User: The target is a DNA polymerase beta domain-containing protein from Cyanophyceae.

Target sequence: MDLSSDILITRLREHAPIWSERFGVRSLRMFGSWARGTATPGSDVDLLVEFEGPATARRFYGLQLFLEDLLQQPIDLVTERALREELRSSVEADAITL

Starting nanobody, numbered sequentially along the chain: QVQLVESGGGLVQAGGSLRLSCAASGRSISRYNMGWFRQAPGKERESVAAIDGITGSTHYADSVKGRFTISRDNSKNTVYLQMNSLKPEDTAVYYCAATSPLTELSFFDPRYWGQGTQVTVSS

Here is the predicted structure of the unmutated complex.
């Protein structure tokens, strides 16, 4: 089965009750090449996360490992607070809420 | 996945110099913000230096500014920490680390770590 943005989004949304409750995720958005439909094989899945509370190591790395296993793709996970300032407008332009 | 292996640690007299190397494999270091952390006995691990994977700009802890220099060689997939004017308080295990290039260096929260290399500075 060829991987597509729609497949990734569907898998993420199907599992939202699990990853949101288990790791305290308030918001998860996909951006970057997968969200724009320009991804190539080996492209990271870029994800922007906001936690219900502090972004503890358990939450952050637990979520990253869970999603890497779920999607079988390399994940580039970043929190809202850690995102580079110069990227914020472009991320808002192409982000897909999960 | 990137794998990181540090080398170059050892015993050195105060005022001396060492150069640490961090050889990366699996993925190019240009896909990461790279950094050095250290942990002294009984203390929390602290950031020492970082280099932006996109721009190449650098950041340093105040305690090492002017003495330590982080650099990289993409062709060798290696990051370096040149440590000059070493002090006994620089004694620690030094770790190479990597995180997403999408992060600000001030929020450097590494996902990938090396095994560490011991630096001991004697007086």
């Amino acid at each position: 089965m060829d991987l597509s943005s729609d497949i990734l989004i569907t898998r993420l949304r199907e599992h939202a009750p699990i990853w949101s409750e288990r790791f305290g995720v308030r918001s998860l958005r996909m951006f970057g090449s997968w969200a724009r439909g320009t991804a190539t094989p080996g492209s990271d899945v870029d994800l922007l996360v906001e936690f219900e509370g502090p972004a503890t190591a358990r939450r952050f790395y637990g979520l990253q490992l869970f999603l890497e296993d779920l999607l079988q793709q390399p994940i580039d996970l970043v929190t809202e607070r850690a995102l580079r300032e110069e990227l914020r407008s472009s991320v808002e332009a192409d982000a897909i809420t999960l | 996945q990137v794998q990181l292996v540090e080398s170059g640690g050892g015993l050195v007299q105060a005022g001396g110099s060492l150069r640490l190397s961090c050889a990366a494999s699996g993925r190019s270091i240009s896909r990461y913000n790279m950094g050095w952390f250290r942990q002294a006995p009984g203390k929390e691990r602290e950031s020492v230096a970082a280099i932006d994977g996109i721009t190449g700009s650098t950041h340093y802890a105040d305690s090492v500014k002017g003495r330590f220099t982080i650099s990289r060689d993409n062709s060798k997939n290696t990051v370096y920490l040149q440590m000059n004017s070493l002090k006994p308080e620089d004694t620690a295990v030094y770790y190479c680390a990597a995180t997403s290039p999408l992060t600000e260096l001030s929020f450097f929260d590494p996902r990938y770590w090396g095994q560490g290399t011991q630096v001991t500075v004697s007086s």

All structures and outcomes here are computed, and none is confirmed by experiment.

Would you expect S100F with T103S to help this binder engage the target?

Expert: No, it should hinder engagement. In the binder's CDR3, Ser100 hydrogen-bonds to the target's Asp76, while Thr103 only grazes the target's Val78, Ala82 and Arg84. Phenylalanine adds bulk and cannot keep that bond, a possible cause, but the candidate has no reliable pose and the replacements come together. The starting design remains the parent, the best so far.

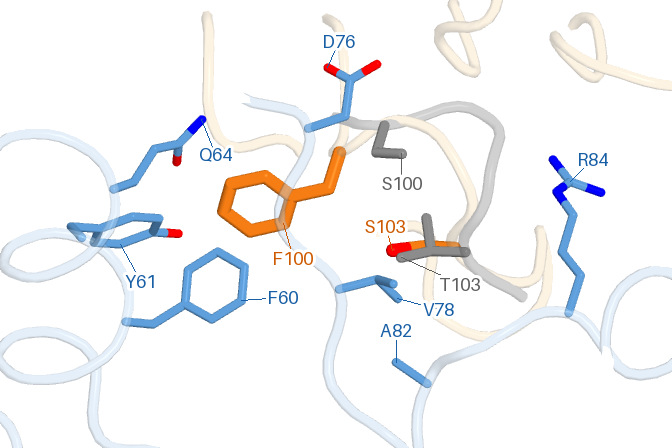
S100F and T103S near the target's Asp76, Val78 and Ala82, with old side chains gray, new ones orange and target residues blue. Here and below, any dashes link polar atoms that lie close in one sampled model; the description keeps to bonds found in a majority of the models.

User: How would P101L with E104P change the interaction?

Expert: It is predicted to strengthen it, and this candidate becomes the parent. Leu101 keeps proline's backbone hydrogen bond to the target's Arg84. Pro104 still rests against Arg84, giving up glutamate's hydrogen bonds to the target backbone but removing a negative charge near the target's Glu86. The binder's Thr103 also gains a backbone bond to Arg84, though its Leu102 and Phe107 lose some packing. Less repulsion and a better-set loop may explain the gain, but neither replacement is isolated.

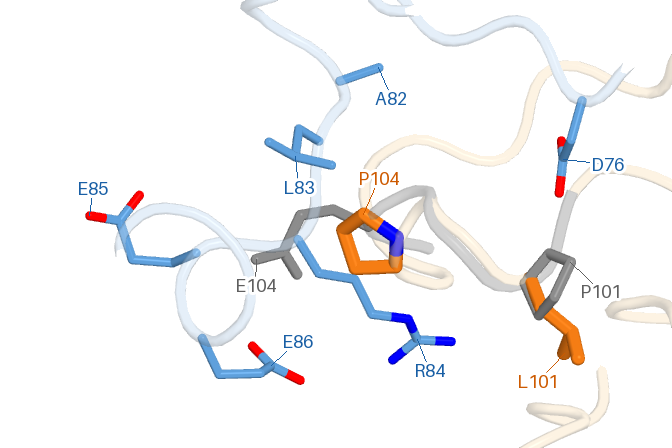
P101L and E104P beside the target's Arg84, Glu85 and Glu86.

User: Is binding gained or reduced with L102R?

Expert: Greatly reduced, in the prediction. Leu102 sits against the target's Phe31, Asp76 and Val78, and its backbone pairs with that of Arg84. A long, charged side chain probably suits this partly hydrophobic patch less well, though no dependable pose emerges to show how.

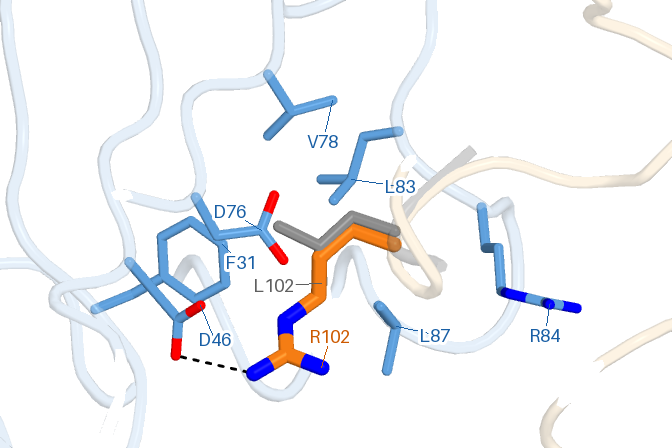
L102R among the target's Phe31, Asp76 and Val78.

User: Would you expect D52N with L102I to help?

Expert: No, it should hinder engagement severely, and the binder's placement becomes uncertain. Asp52 in CDR2 forms a salt bridge with the target's Arg84, which neutral asparagine cannot make. Isoleucine moves leucine's branch closer to the backbone, perhaps spoiling the fit against the target's Phe31. Either could be responsible.

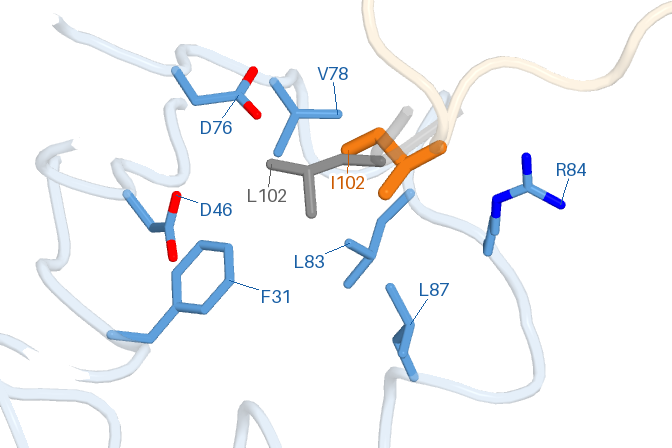
L102I, laid onto the parent's pose, near the target's Phe31 and Val78.

User: How would S100Q with Y112N change the interaction?

Expert: It should weaken it sharply, leaving no trustworthy pose. In the parent, Ser100 hydrogen-bonds to the target's Asp76 and Tyr112 to the target's Gln64. Both new side chains are polar, but one is longer and the other shorter, so they may miss those partners.

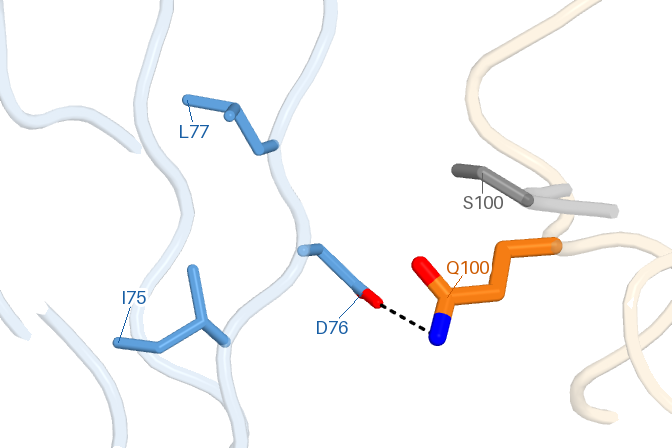
S100Q beside the target's Ile75, Asp76 and Leu77.

User: Is binding gained or reduced with D52E?

Expert: Much reduced, according to the model, which cannot place this candidate with confidence. Glutamate keeps the negative charge and adds just one methylene group. That suggests the salt bridge to the target's Arg84 depends on aspartate's reach as well as its charge.

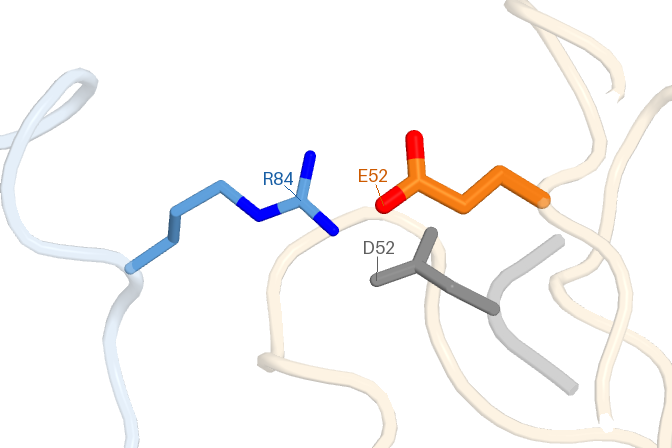
D52E next to the target's Arg84.

User: Would you expect L101V with T103S to help?

Expert: No, predicted engagement seems unaffected, so the parent stays. Both positions keep their backbone hydrogen bonds to the target's Arg84, which need no particular side chain. Ser103 still touches the target's Ala82 and adds a hydrogen bond to its backbone, while the binder's Leu102 loses contact with the target's Phe31. The gain and loss may cancel.

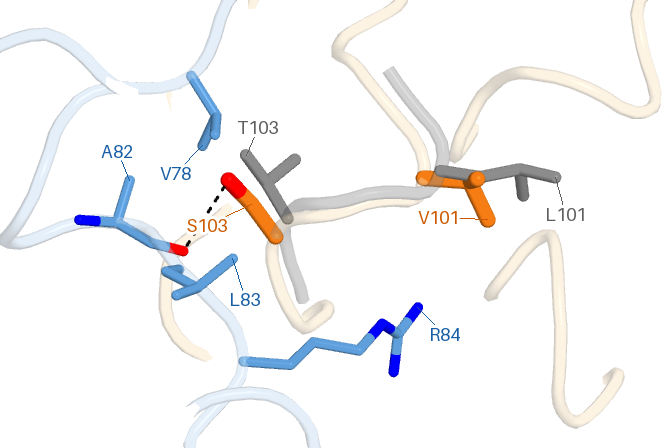
L101V and T103S near the target's Ala82 and Arg84.

User: How would R27K with D109N change the interaction?

Expert: It likely wouldn't change it, and neither is kept. In CDR1, Lys27 preserves arginine's salt bridge with the target's Asp44 and adds a hydrogen bond to the backbone of the target's Gly42. Asp109 has no lasting contact in this parent, and asparagine only brushes the target's Tyr61. Elsewhere, the binder's Arg31 loses its bridge to Asp44, and its Arg111 trades packing on Tyr61 for a bond to the target's Ile75 backbone.

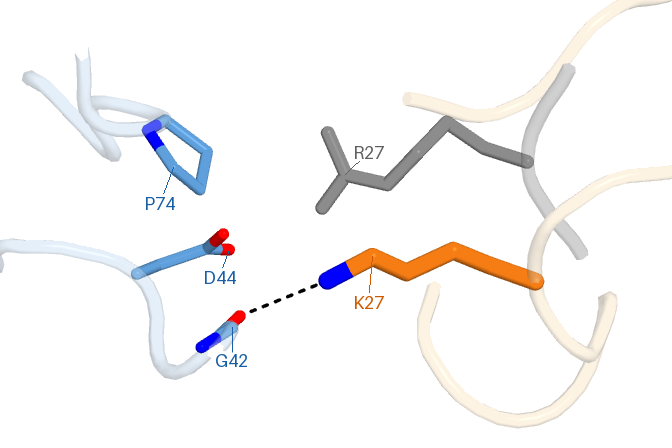
R27K near the target's Gly42, Asp44 and Pro74.

User: Is binding gained or reduced with I54W and T103L?

Expert: Predicted binding is heavily reduced. Ile54 in CDR2 lightly touches the target's Arg84, while Thr103 lies against the target's Ala82 and bonds to Arg84 through its backbone. Both replacements add bulk around that arginine and may crowd it, but without a credible pose the cause stays open.

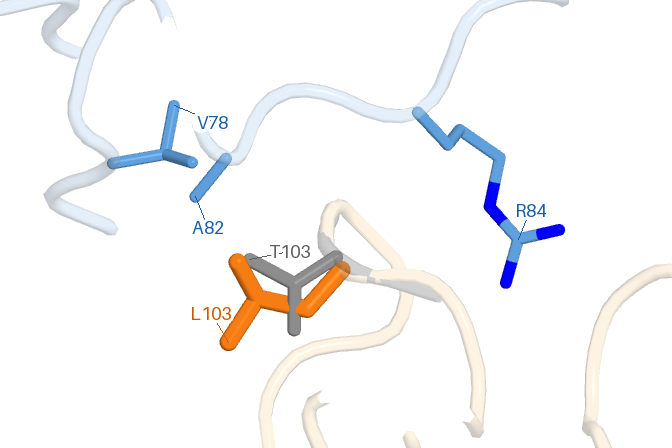
T103L by the target's Val78, Ala82 and Arg84.

User: Would you expect S100T with R111Y to help?

Expert: No, it should hinder engagement, and no clear pose is found. The parent's Arg111 lies along the target's Phe60, Tyr61, Gln64 and Leu77, hydrogen-bonds to the last two, and forms a salt bridge with the target's Asp76. Tyrosine cannot supply that charge. Threonine keeps the hydroxyl that Ser100 offers Asp76, but its extra methyl group may also contribute to the loss.

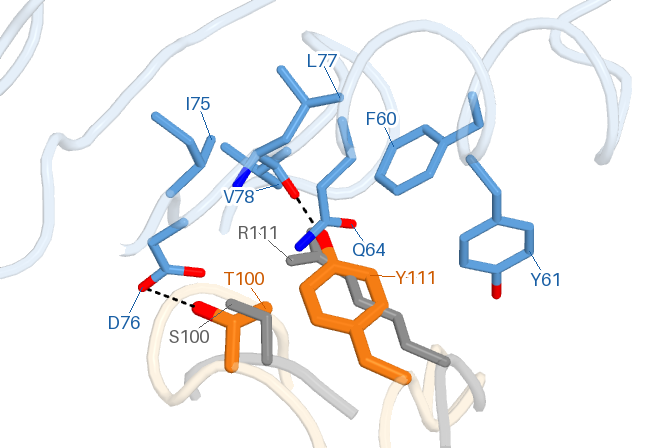
S100T and R111Y near the target's Phe60, Tyr61, Gln64 and Asp76.

User: How would S100H with L102M change the interaction?

Expert: It is expected to weaken it greatly, with no convincing placement. Histidine puts a ring where the small serine bonds to the target's Asp76. Methionine swaps leucine's branched shape for a flexible chain by the target's Phe31 and Val78. Either neighboring fit could suffer.

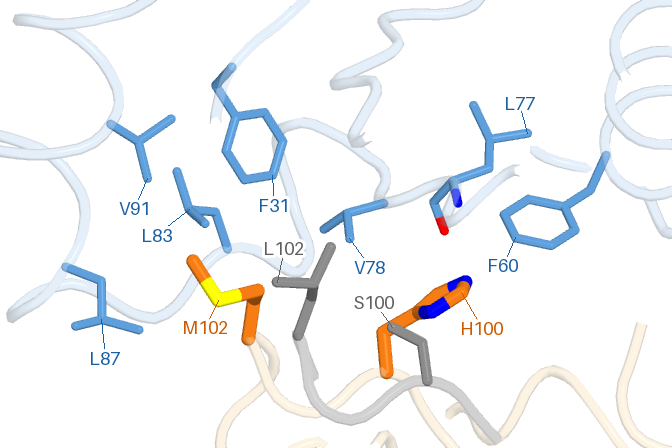
S100H and L102M near the target's Phe31, Leu77 and Val78.

User: Is binding gained or reduced with L102H?

Expert: Reduced, by prediction, and the pose is again unresolved. A flat, polar ring is probably a poor substitute for leucine's aliphatic branches against the target's Phe31 and Val78.

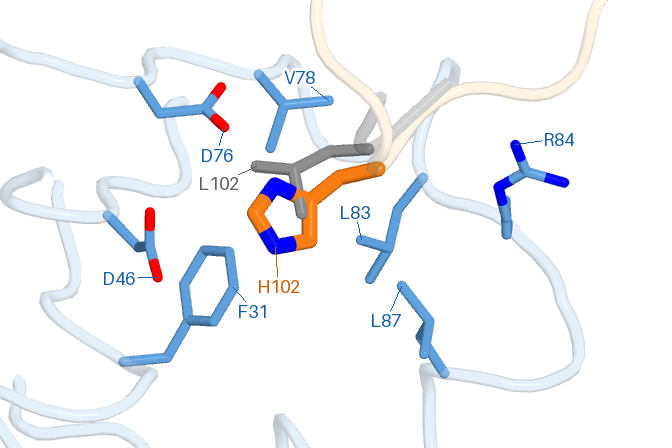
L102H among the target's Phe31, Asp76 and Val78.

User: Would you expect D109L to help?

Expert: Yes, it should help, and it is carried into the new parent. Where aspartate makes no stable contact, Leu109 packs against Phe60 on a target helix. Covering that aromatic surface with a hydrophobic side chain plausibly explains the gain. The binder's Thr103 and Phe107 also pick up packing on the target's Val78 and Arg81, respectively, while its Arg111 leaves the target's Tyr61 and bonds to the Ile75 backbone.

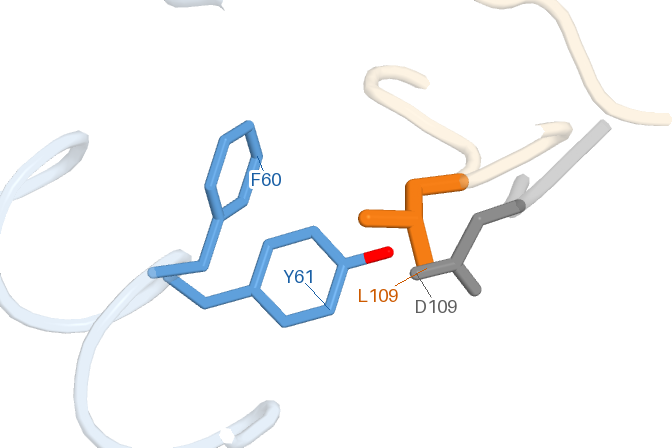
D109L beside the target's Phe60 and Tyr61.

User: How would L101Y with L109K change the interaction?

Expert: It would weaken the modelled interaction. Tyr101 retains the backbone bond to the target's Arg84, but Lys109 loses leucine's packing on the target's Phe60. New contacts from the binder's Gln1 and Arg111 apparently do not compensate, and Arg111 drops its bond to the target's Ile75. The lost hydrophobic contact is a reasonable suspect, though tyrosine may share the blame.

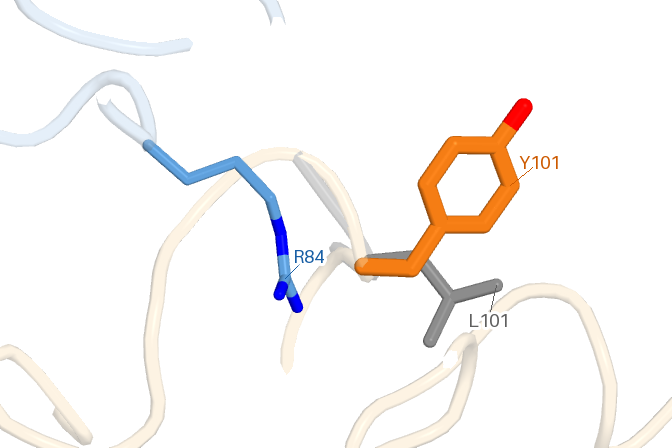
L101Y next to the target's Arg84.

User: Is binding gained or reduced with L102R, now that the parent carries Leu109?

Expert: Reduced in the model, although this time there is a defined pose. Arg102 keeps the backbone pairing with the target's Arg84 and the contacts with Phe31 and Val78. It stops packing on the target's Asp76, reaches Leu87 and forms a salt bridge with Asp46, while the binder's Ile54 loses contact with Arg84. The bridge may not repay the cost of partly burying a charge.

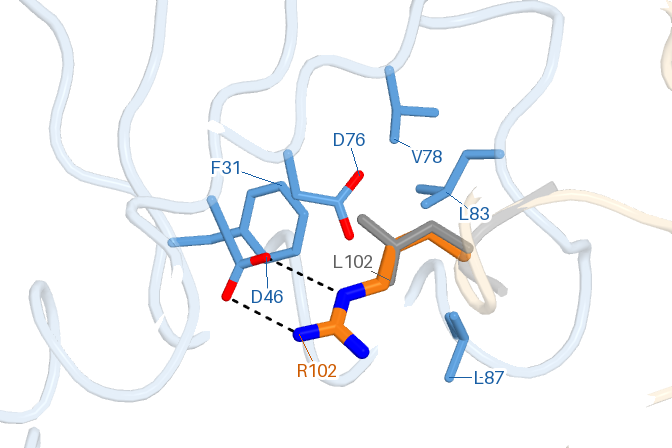
L102R near the target's Phe31, Asp46 and Leu87.

User: Would you expect L102M alone to help?

Expert: No, it should hinder engagement. Methionine keeps all of leucine's contacts and also touches the target's Leu87, so the contacts do not explain the drop. Leucine's more compact, less flexible shape may simply fit better.

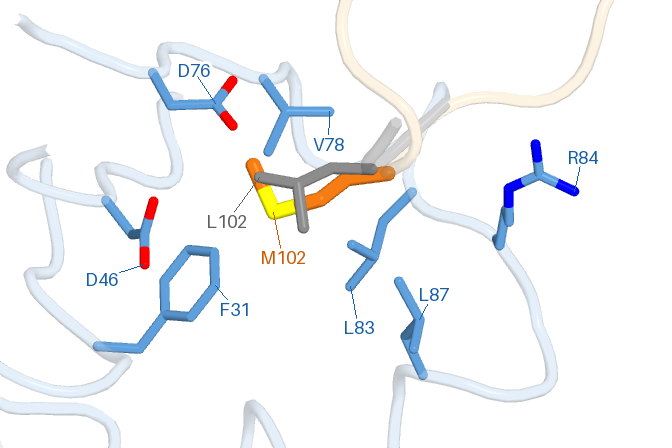
L102M among the target's Phe31, Val78 and Leu87.

User: How would L102R with T103I change the interaction?

Expert: It is predicted to weaken it. Arg102 now bridges to both Asp46 and Asp76 on the target. Ile103 keeps threonine's packing on the target's Val78 and Ala82 but loses the backbone bond to Arg84. Arginine is already unfavorable alone, so isoleucine's own effect is unclear.

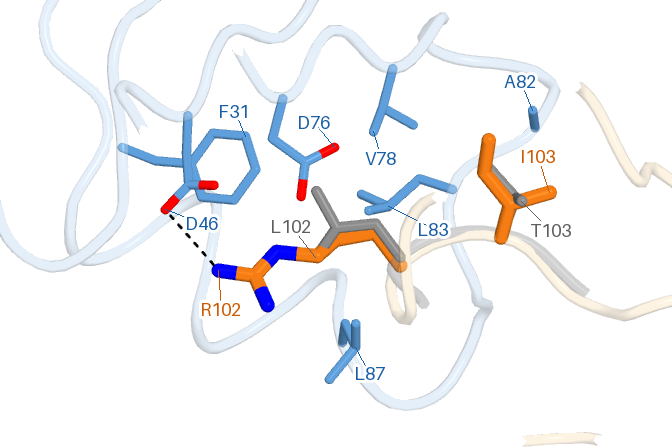
L102R and T103I near the target's Asp46, Asp76, Val78 and Ala82.

User: Is binding gained or reduced with T99S and T103V?

Expert: Gained, by a large predicted margin, and both are kept. Neither threonine nor serine at 99 makes lasting contact with the target. Val103 retains the packing on the target's Val78 and Ala82 and the backbone bond to Arg84, so the contacts alone do not explain the gain. Valine has threonine's shape with a methyl in place of the hydroxyl, which may suit those nonpolar neighbors. Ser99 could also help indirectly through the loop's conformation.

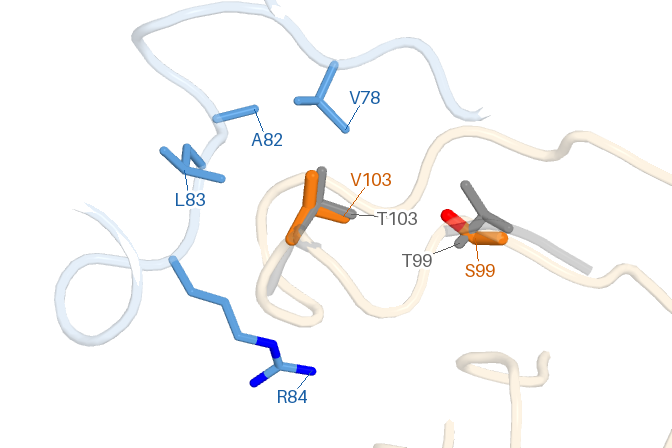
T99S and T103V, with the target's Val78, Ala82 and Arg84.

User: Which design is best overall?

Expert: This last candidate, carrying T99S, P101L, T103V, E104P and D109L. It has a confident modelled interface and is predicted to bind far better than the starting design.

Final sequence: QVQLVESGGGLVQAGGSLRLSCAASGRSISRYNMGWFRQAPGKERESVAAIDGITGSTHYADSVKGRFTISRDNSKNTVYLQMNSLKPEDTAVYYCAASSLLVPLSFFLPRYWGQGTQVTVSS

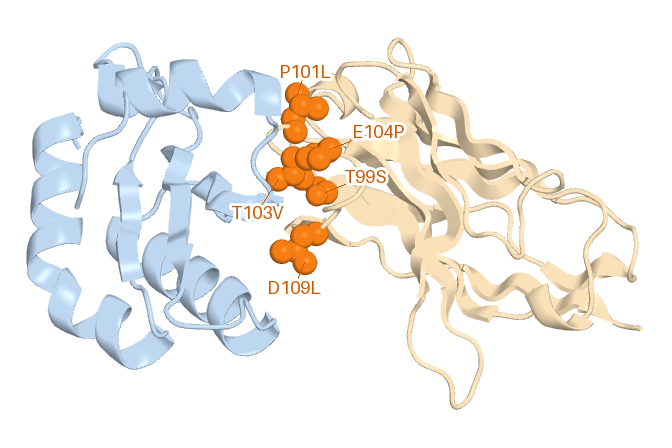
The whole final complex, with the target pale blue, the binder pale orange and side chains that differ from the start as orange spheres.

User: What does this target want from a binder?

Expert: The predictions favor a binder that surrounds the target's Arg84. The binder offers it a salt bridge from Asp52, a hydrogen bond from Asn33, backbone bonds from positions 101 to 103, and packing from Ile54 and Pro104.

They also favor hydrophobic side chains of modest size: Leu102 against the target's Phe31 and Val78, Val103 against Val78 and Ala82, and Leu109 against Phe60 and Tyr61. The binder's Phe107 adds cover over the target's Arg81 and Ala82. On the polar side, the best design has its small Ser100 bonded to the target's Asp76, and its Arg27 and Arg111 paired with the target's Asp44. Positions 27 and 101 appear to tolerate lysine and valine, respectively.

The predictions argue against lengthening Asp52 or replacing Leu102, even with a residue that adds salt bridges. Evidence from paired replacements also cautions against anything larger than serine at 100 or valine at 103, an acid at 104, lysine at 109, and giving up Arg111.